The target was a bacterial TfoX/Sxy family protein.

Target sequence: MAYSEELASRIRAALAHREAVTEKRMFGGLTFLVGGRMSCGVLRDDLVLRVSGQDYEEALAHPHARPMDFTGEPMKGFLYIGLEGYQRQEDLQRWLAQALAYVDAAPPKRTSRRPARKSPGGIAPRPT

Starting nanobody, numbered sequentially along the chain: EVQLVESGGGLVQAGGSLRLSCVASGIKYRIYNAAWYRQPPGNERDWVATIMGNKTDSADSVKGRFTVSRDNAKNTLYLQMNSLEPEDTATYYCWDIQKDIWGQGTLVTVSS

A model of the two together, with the target as the first chain:
């Protein structure tokens, strides 16, 4: 398996109170969907998170946080947390709370009225 | 306003093939990292296949039968479905991962 079963078990426990949680294997990792929206996951020993754009820059500044740059450019709102960043249960809980805050927020209103100069990147597995 | 519109669904006999399309509408909007999900009648949405950059992956239940692809020139995501089985009967949705945008769905019914 290309993902930590121990971390997956800890995430399952943390999400036990949530409705509409599903798990899907993708790209050798495990993705947790909450209410049909990608929330968090596991790839090797890394915790994968989706957070709001508002929270992203602060989250990225934390130790052991790294941008998800699967296609060569960071995907805003997506990040990896290395083992040392979630080893403590309270740290894991704080990260998961941010991912849940994303899925609990109203979906952003979409608009394309202004010219966009840059395309976002994709999701990539990262070796660790 | 940006929308994803699926098409290509319909009634097909078991063993048949269908190609689903998902067209992104909206000025300057490009679908790139995307997935197909399906919702069988009376069930939750289930993952089918994902395309991320140039890499693809699919659920074990459809591996070898379904292929996801993207045509950047047409701003279109495809799902080629071969060797269809009655268990593939579902509403199929496309999803833009980064924008967290879902289409309205297209119904596929596979009869024996």
């Amino acid at each position: 398996m290309a993902y930590s079963e121990e971390l997956a078990s800890r995430i399952r426990a943390a999400l036990a109170h949530r409705e509409a949680v599903t798990e899907k294997r993708m790209f050798g990792g495990l993705t947790f969907l909450v209410g049909g929206r990608m929330s968090c996951g596991v790839l090797r020993d890394d915790l994968v998170l989706r957070v709001s754009g508002q929270d992203y820059e602060e989250a990225l500044a934390h130790p052991h946080a790294r941008p998800m740059d699967f296609t060569g450019e960071p995907m805003k709102g997506f990040l990896y947390i290395g083992l040392e960043g979630y080893q403590r249960q309270e740290d894991l809980q704080r990260w998961l709370a941010q991912a849940l805050a994303y899925v609990d927020a109203a979906p952003p209103k979409r608009t394309s009225r202004r010219p966009a100069r840059k395309s976002p990147g994709g999701i990539a597995p990262r070796p660790t | 306003e940006v929308q994803l519109v699926e098409s290509g669904g319909g009634l097909v006999q078991a063993g048949g093939s269908l190609r689903l399309s998902c067209v992104a509408s909206g000025i300057k909007y490009r679908i790139y990292n995307a997935a197909w999900y399906r919702q069988p009648p009376g069930n939750e949405r289930d993952w089918v296949a994902t395309i991320m950059g140039n890499k693809t992956d699919s659920a074990d239940s459809v591996k070898g039968r379904f292929t996801v692809s993207r045509d950047n020139a047409k701003n279109t995501l495809y799902l080629q479905m071969n060797s269809l089985e009655p268990e593939d009967t579902a509403t199929y949705y496309c999803w833009d991962i980064q924008k967290d945008i879902w289409g309205q769905g297209t119904l596929v019914t596979v009869s024996s």

All structures and binding outcomes were predicted by computation, and none was measured.

## Round 1

The binder was mutated from G to S at position 53 and D to Q at position 100, and was predicted to perform far worse than the starting design. No reliable complex emerged. Binder G53 had only grazed target T71, whereas D100 had formed a salt bridge with target R37 and a hydrogen bond with target Y102. Glutamine lacks the charge for that bridge.

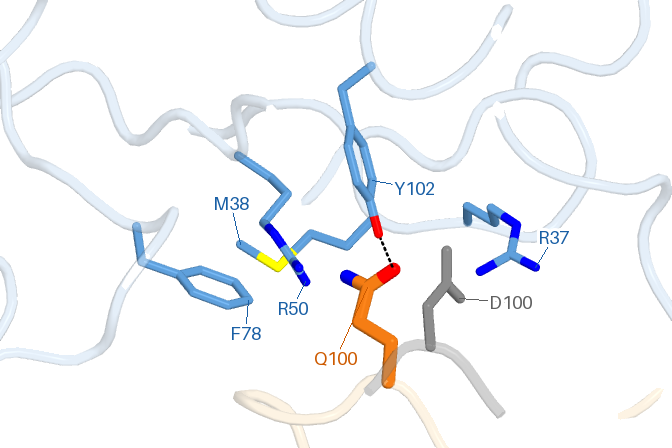
D to Q at binder position 100, with the old side chain gray, the new one orange, and target residues including R37 and Y102 blue. In every panel, a dashed line is a polar contact in that particular model; the text follows the consensus of the predictions, so the two can differ.

## Round 2

Mutating I to T at position 27 and D to Q at position 100 gave a large predicted loss of binding. The binder could not be placed with confidence. Its I27 had made no lasting contact, so suspicion fell on the mutation shared with round 1, which removed the charge facing target R37.

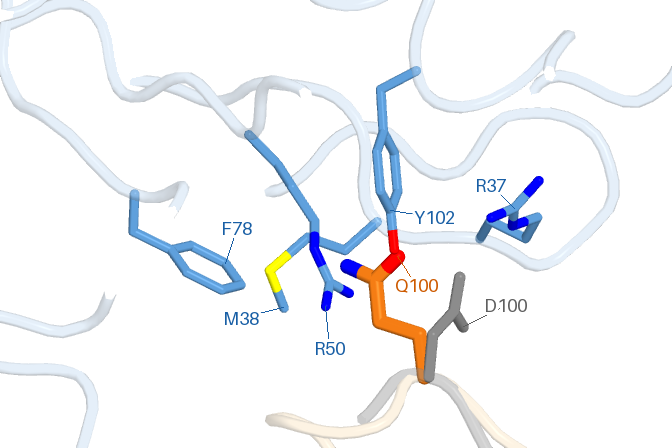
D to Q at binder position 100, overlaid on the earlier pose near target R37 and Y102.

## Round 3

With K to R at position 55 and Q to E at position 98, predicted binding went up, and the variant became the current lead. In a shifted pose, binder R55 lay against target F27 and F70, where lysine had reached only F70. Arginine's flat guanidinium group may suit these rings. Binder E98 stayed against target M75 but lost the backbone hydrogen bond to target R50. Neither mutation's contribution was isolated.

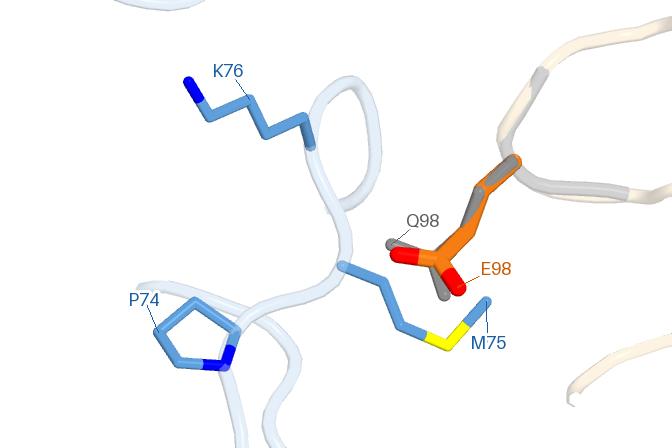
Q to E at binder position 98 near target P74, M75 and K76, with the old binder overlaid on the new pose.

## Round 4

Mutating R to T at position 55 and I to V at position 97 sharply weakened modelled binding. The resulting geometry was uncertain. Binder R55 had covered target F27 and F70, and I97 had rested on target F78, so the shorter replacements may have reached these rings less well.

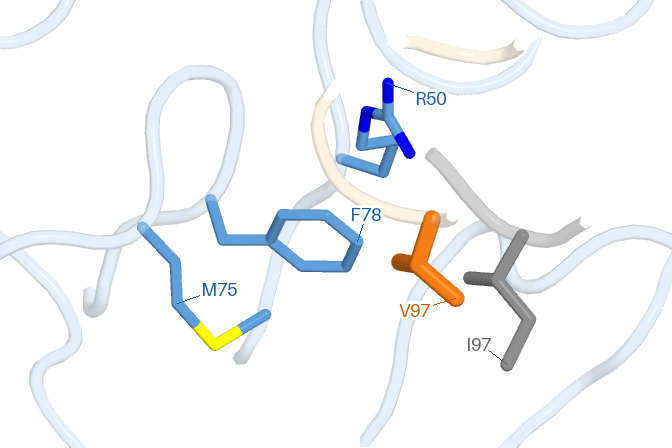
I to V at binder position 97, beside target R50, M75 and F78.

## Round 5

The variant with K to G at position 28 and W to L at position 95 was predicted to associate more readily than the current lead, and replaced it. The pose shifted, and binder L95 gave up the tryptophan's contact with target M38. Position 28 had no stable contact before or after. The contacts did not explain the gain.

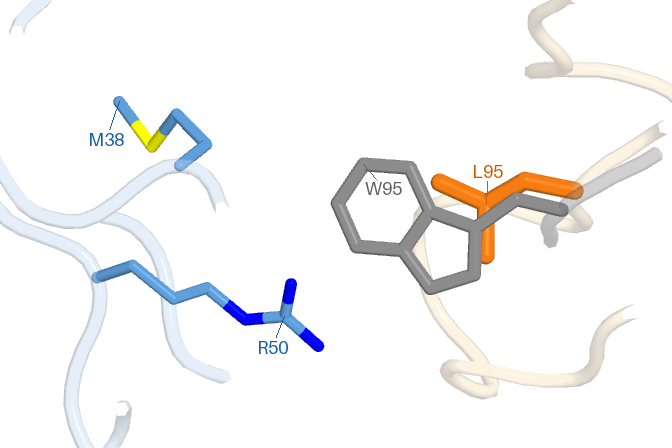
W to L at binder position 95, with target M38 and R50.

## Round 6

With R to D at position 55 and D to G at position 100 applied, binding was expected to be greatly reduced. No dependable pose was found. Glycine left the binder no side chain for target R37 and Y102, and a short acid probably made a poor partner for target F70.

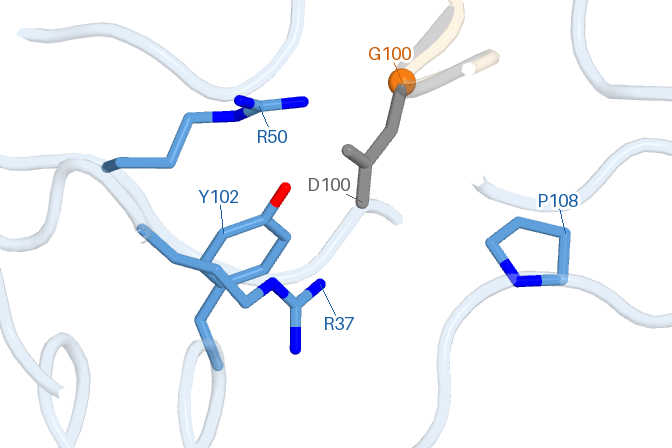
D to G at binder position 100, overlaid on the earlier pose near target R37, Y102 and P108.

## Round 7

The variant carrying N to W at position 33 and R to T at position 55 performed far worse than the current lead in the prediction. Its placement was unresolved. Binder N33 had sat against target M75, where tryptophan may have been too bulky, and threonine offered target F70 less surface than arginine.

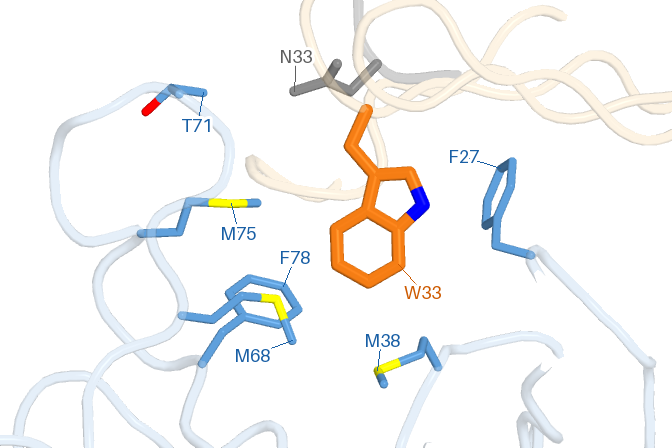
N to W at binder position 33, among target residues including T71, M75 and F78.

## Round 8

The computed outcome of R to W at position 55 and D to Y at position 100 was a large loss of binding. No convincing complex formed in the model. Although both binder positions had faced aromatic target residues, F70 and Y102 respectively, adding rings apparently did not compensate for removing the charged side chains.

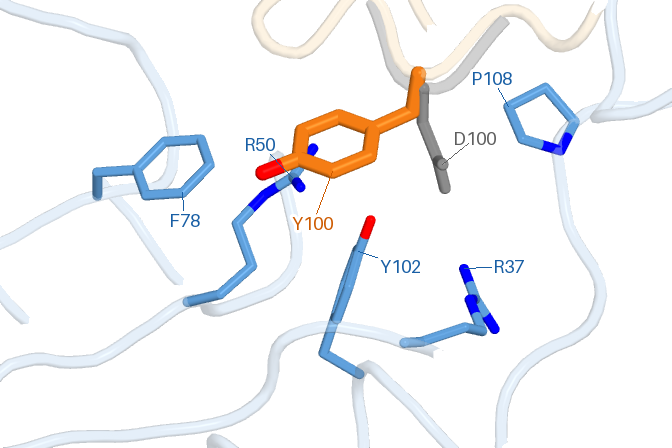
D to Y at binder position 100, overlaid on the earlier pose near target R37, F78 and Y102.

## Round 9

After mutation of N to Y at position 33 and R to F at position 55, predicted binding fell steeply. The binder's orientation was uncertain. As in round 7, a large ring facing target M75 accompanied the loss of binder R55, so either could have been responsible.

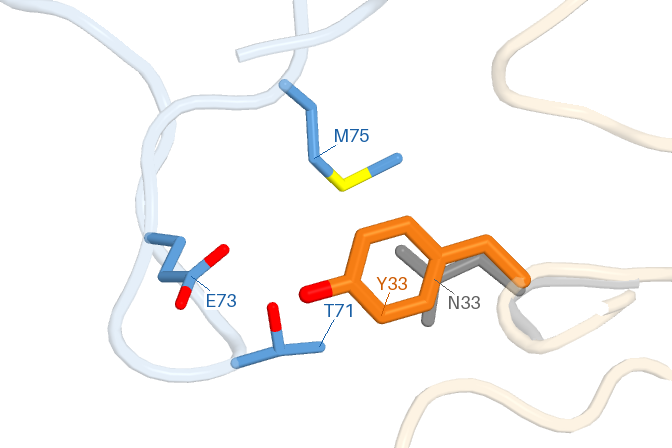
N to Y at binder position 33, overlaid on the earlier pose near target T71, E73 and M75.

## Round 10

Mutating R to D at position 55 and D to Q at position 57 greatly weakened predicted binding. No trustworthy pose remained. Binder D57 had lain against target F27 and hydrogen bonded to its backbone, an arrangement that may need a short side chain. The packing of binder R55 against target F70 was also at stake.

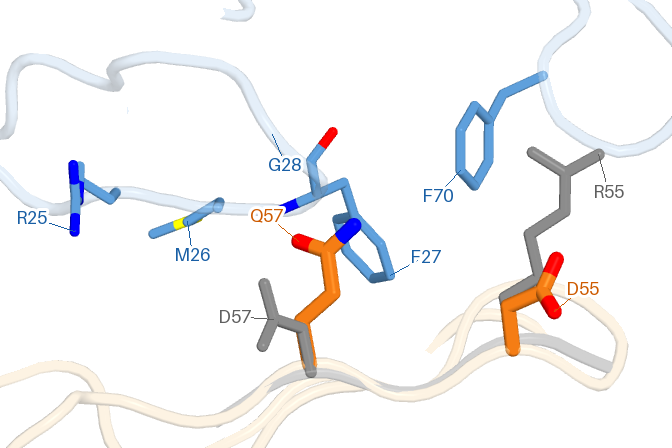
R to D at binder position 55 and D to Q at position 57, overlaid on the earlier pose near target F27 and F70.

## Round 11

A binder with R to S at position 55 and D to K at position 57 was modelled as associating much less readily than the current lead. It could not be positioned reliably. Unlike aspartate, a charged lysine side chain cannot accept a hydrogen bond from the backbone of target F27, and serine offered little to target F70.

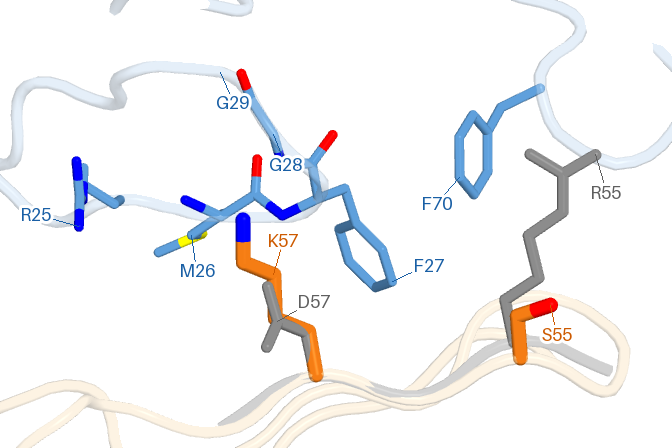
R to S at binder position 55 and D to K at position 57, overlaid on the earlier pose near target F27, G28 and F70.

## Round 12

With N to Q at position 33 and D to L at position 57, predicted binding was severely reduced. The complex was poorly defined even though binder R55 was retained. Leucine's side chain cannot hydrogen bond to target F27, although the longer glutamine facing target M75 may also have contributed.

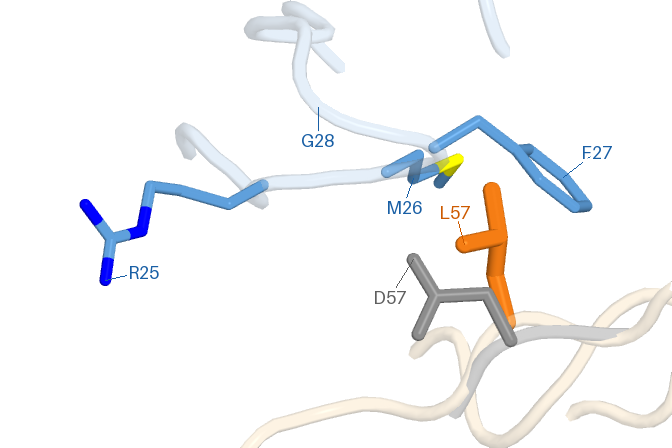
D to L at binder position 57, overlaid on the earlier pose near target M26, F27 and G28.

## Round 13

The variant with Y to K at position 32 and K to N at position 99 was predicted to outperform the current lead, and was carried forward. Neither position made a persistent contact before or after. However, the pose shifted and binder E98 gained a hydrogen bond to the backbone of target K76, suggesting an indirect benefit.

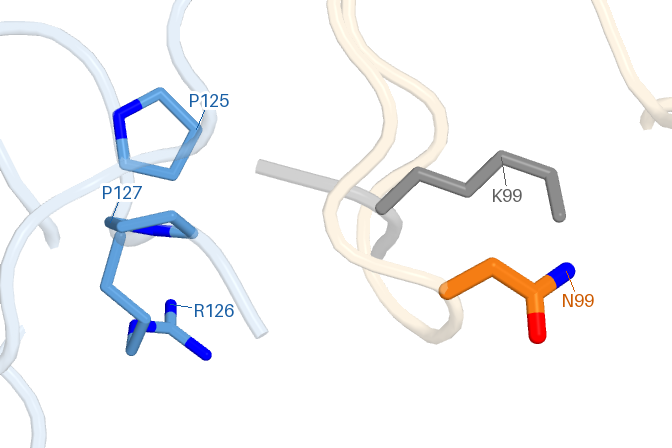
K to N at binder position 99, with target P125, R126 and P127.

## Round 14

The outcome of G to L at position 53 and R to Y at position 55 was a large loss of modelled binding. Binder L53 still only brushed target T71, Y55 kept the contacts with target F27 and F70, and binder M52 gained one with T71. These contacts did not account for the loss.

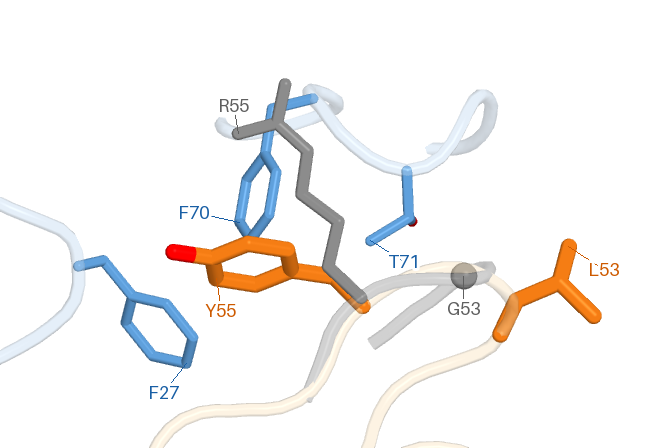
G to L at binder position 53 and R to Y at position 55, beside target F27, F70 and T71.

## Round 15

With N to Y at position 33 and M to V at position 52, computed binding dropped sharply. Binder Y33 added hydrogen bonds to target T71 and the E73 backbone, and the shifted pose brought binder Q3, L4 and W102 to target S112. However, binder V52 lacked methionine's contact with target M75, and R55 left target F70. The lost packing may have outweighed the new contacts.

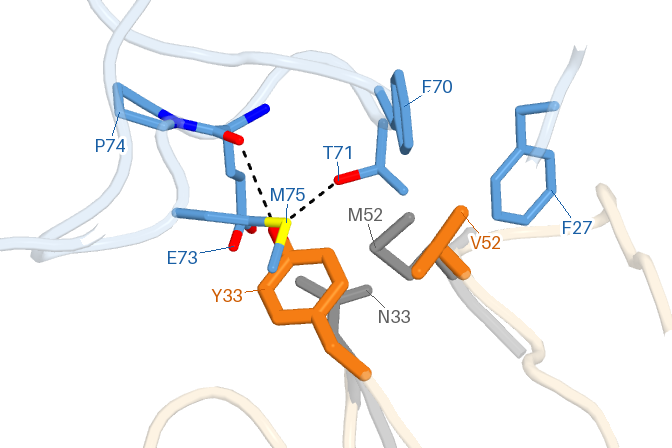
N to Y at binder position 33 and M to V at position 52, with target F27, F70, T71, E73 and M75.

## Round 16

Mutating D to E at position 57 and D to Y at position 100 was predicted to weaken binding greatly. No credible pose was obtained. Binder position 57 remained acidic, but position 100 again lost the charge that paired with target R37, a likely contributor.

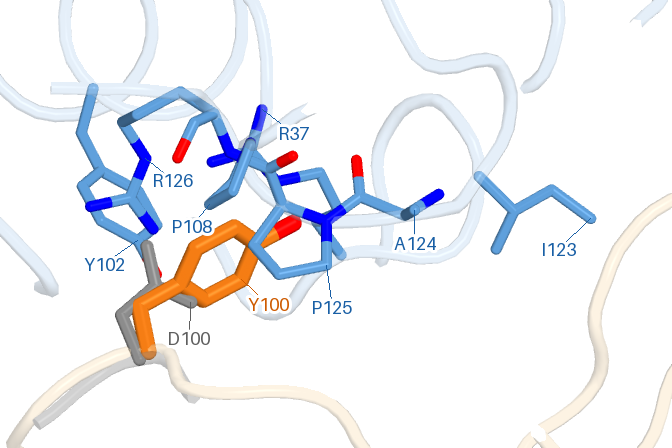
D to Y at binder position 100, overlaid on the earlier pose near target R37, Y102 and P108.

## Round 17

The variant with D to E at position 57 and I to M at position 97 was expected to associate less readily than the current lead. Both binder residues kept their earlier interactions, while E57 added contact with target M26 and M97 with target M38. The contacts left the decline unexplained, though more flexible side chains may cost more to immobilize.

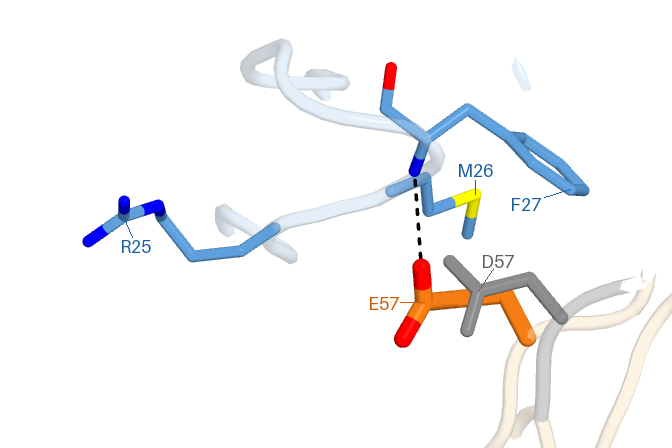
D to E at binder position 57, beside target R25, M26 and F27.

## Round 18

With T to G at position 56 and D to L at position 100, modelled binding was strongly reduced. The binder had no well-supported placement. Its T56 had only skimmed target F27, so losing the polar bonds to target R37 and Y102 seemed the likelier cause, although glycine could also have loosened the binder's CDR2 loop.

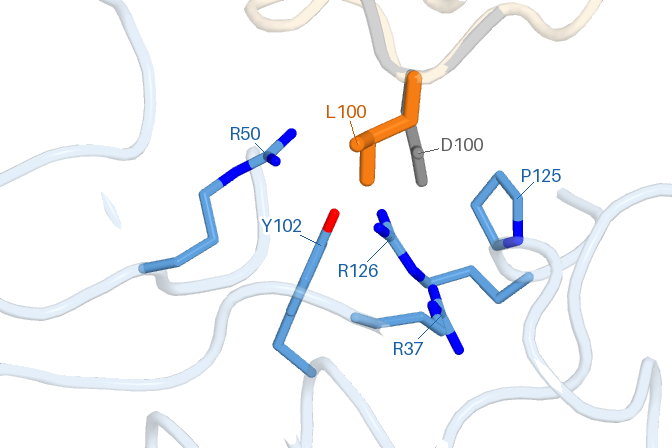
D to L at binder position 100, overlaid on the earlier pose near target R37, R50 and Y102.

## Round 19

The variant with M to L at position 52 and D to E at position 100 was predicted to perform better than the current lead, and succeeded it. Binder L52 retained contact with target F27, F70 and M75. Binder E100 preserved the bonds to target R37 and Y102 and also lay against Y102 and P108. Greater reach with the same charge may have helped, but the two mutations were not tested separately.

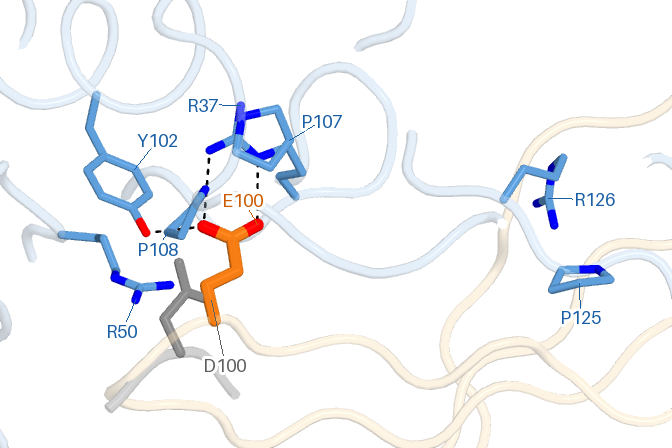
D to E at binder position 100, with target residues including R37, Y102 and P108.

## Final design and preferences of the target

The round 19 variant was the best overall, with far better predicted binding than the start. It carried the mutations from rounds 3, 5, 13 and 19.

Final sequence: EVQLVESGGGLVQAGGSLRLSCVASGIGYRIKNAAWYRQPPGNERDWVATILGNRTDSADSVKGRFTVSRDNAKNTLYLQMNSLEPEDTATYYCLDIENEIWGQGTLVTVSS

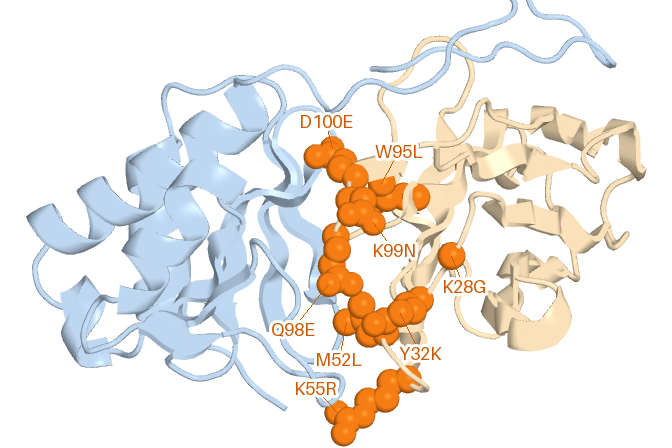
The final complex, with the target pale blue, the binder pale orange and side chains that differ from the start as orange spheres.

Because mutations came in pairs, individual preferences were inferred. The predictions favored an acid at binder position 100, facing target R37 and Y102. Around target F27 and F70, they favored leucine or methionine at binder position 52, arginine at 55 and aspartate at 57. Binder N33, I97 and E98 covered target M75 and F78, with the latter two also bonding through their backbones to target R50. In the final model, binder K32 formed a salt bridge with target E73. Binder D46, W47 and T50 engaged target K24, M26 and F27 but were never varied.

The predictions disfavored variants that neutralized binder position 100, replaced R55, D57 or I97, or enlarged N33, even when new contacts appeared. They favored a binder that kept its acid at target R37 and its packing over the target's phenylalanines and M75.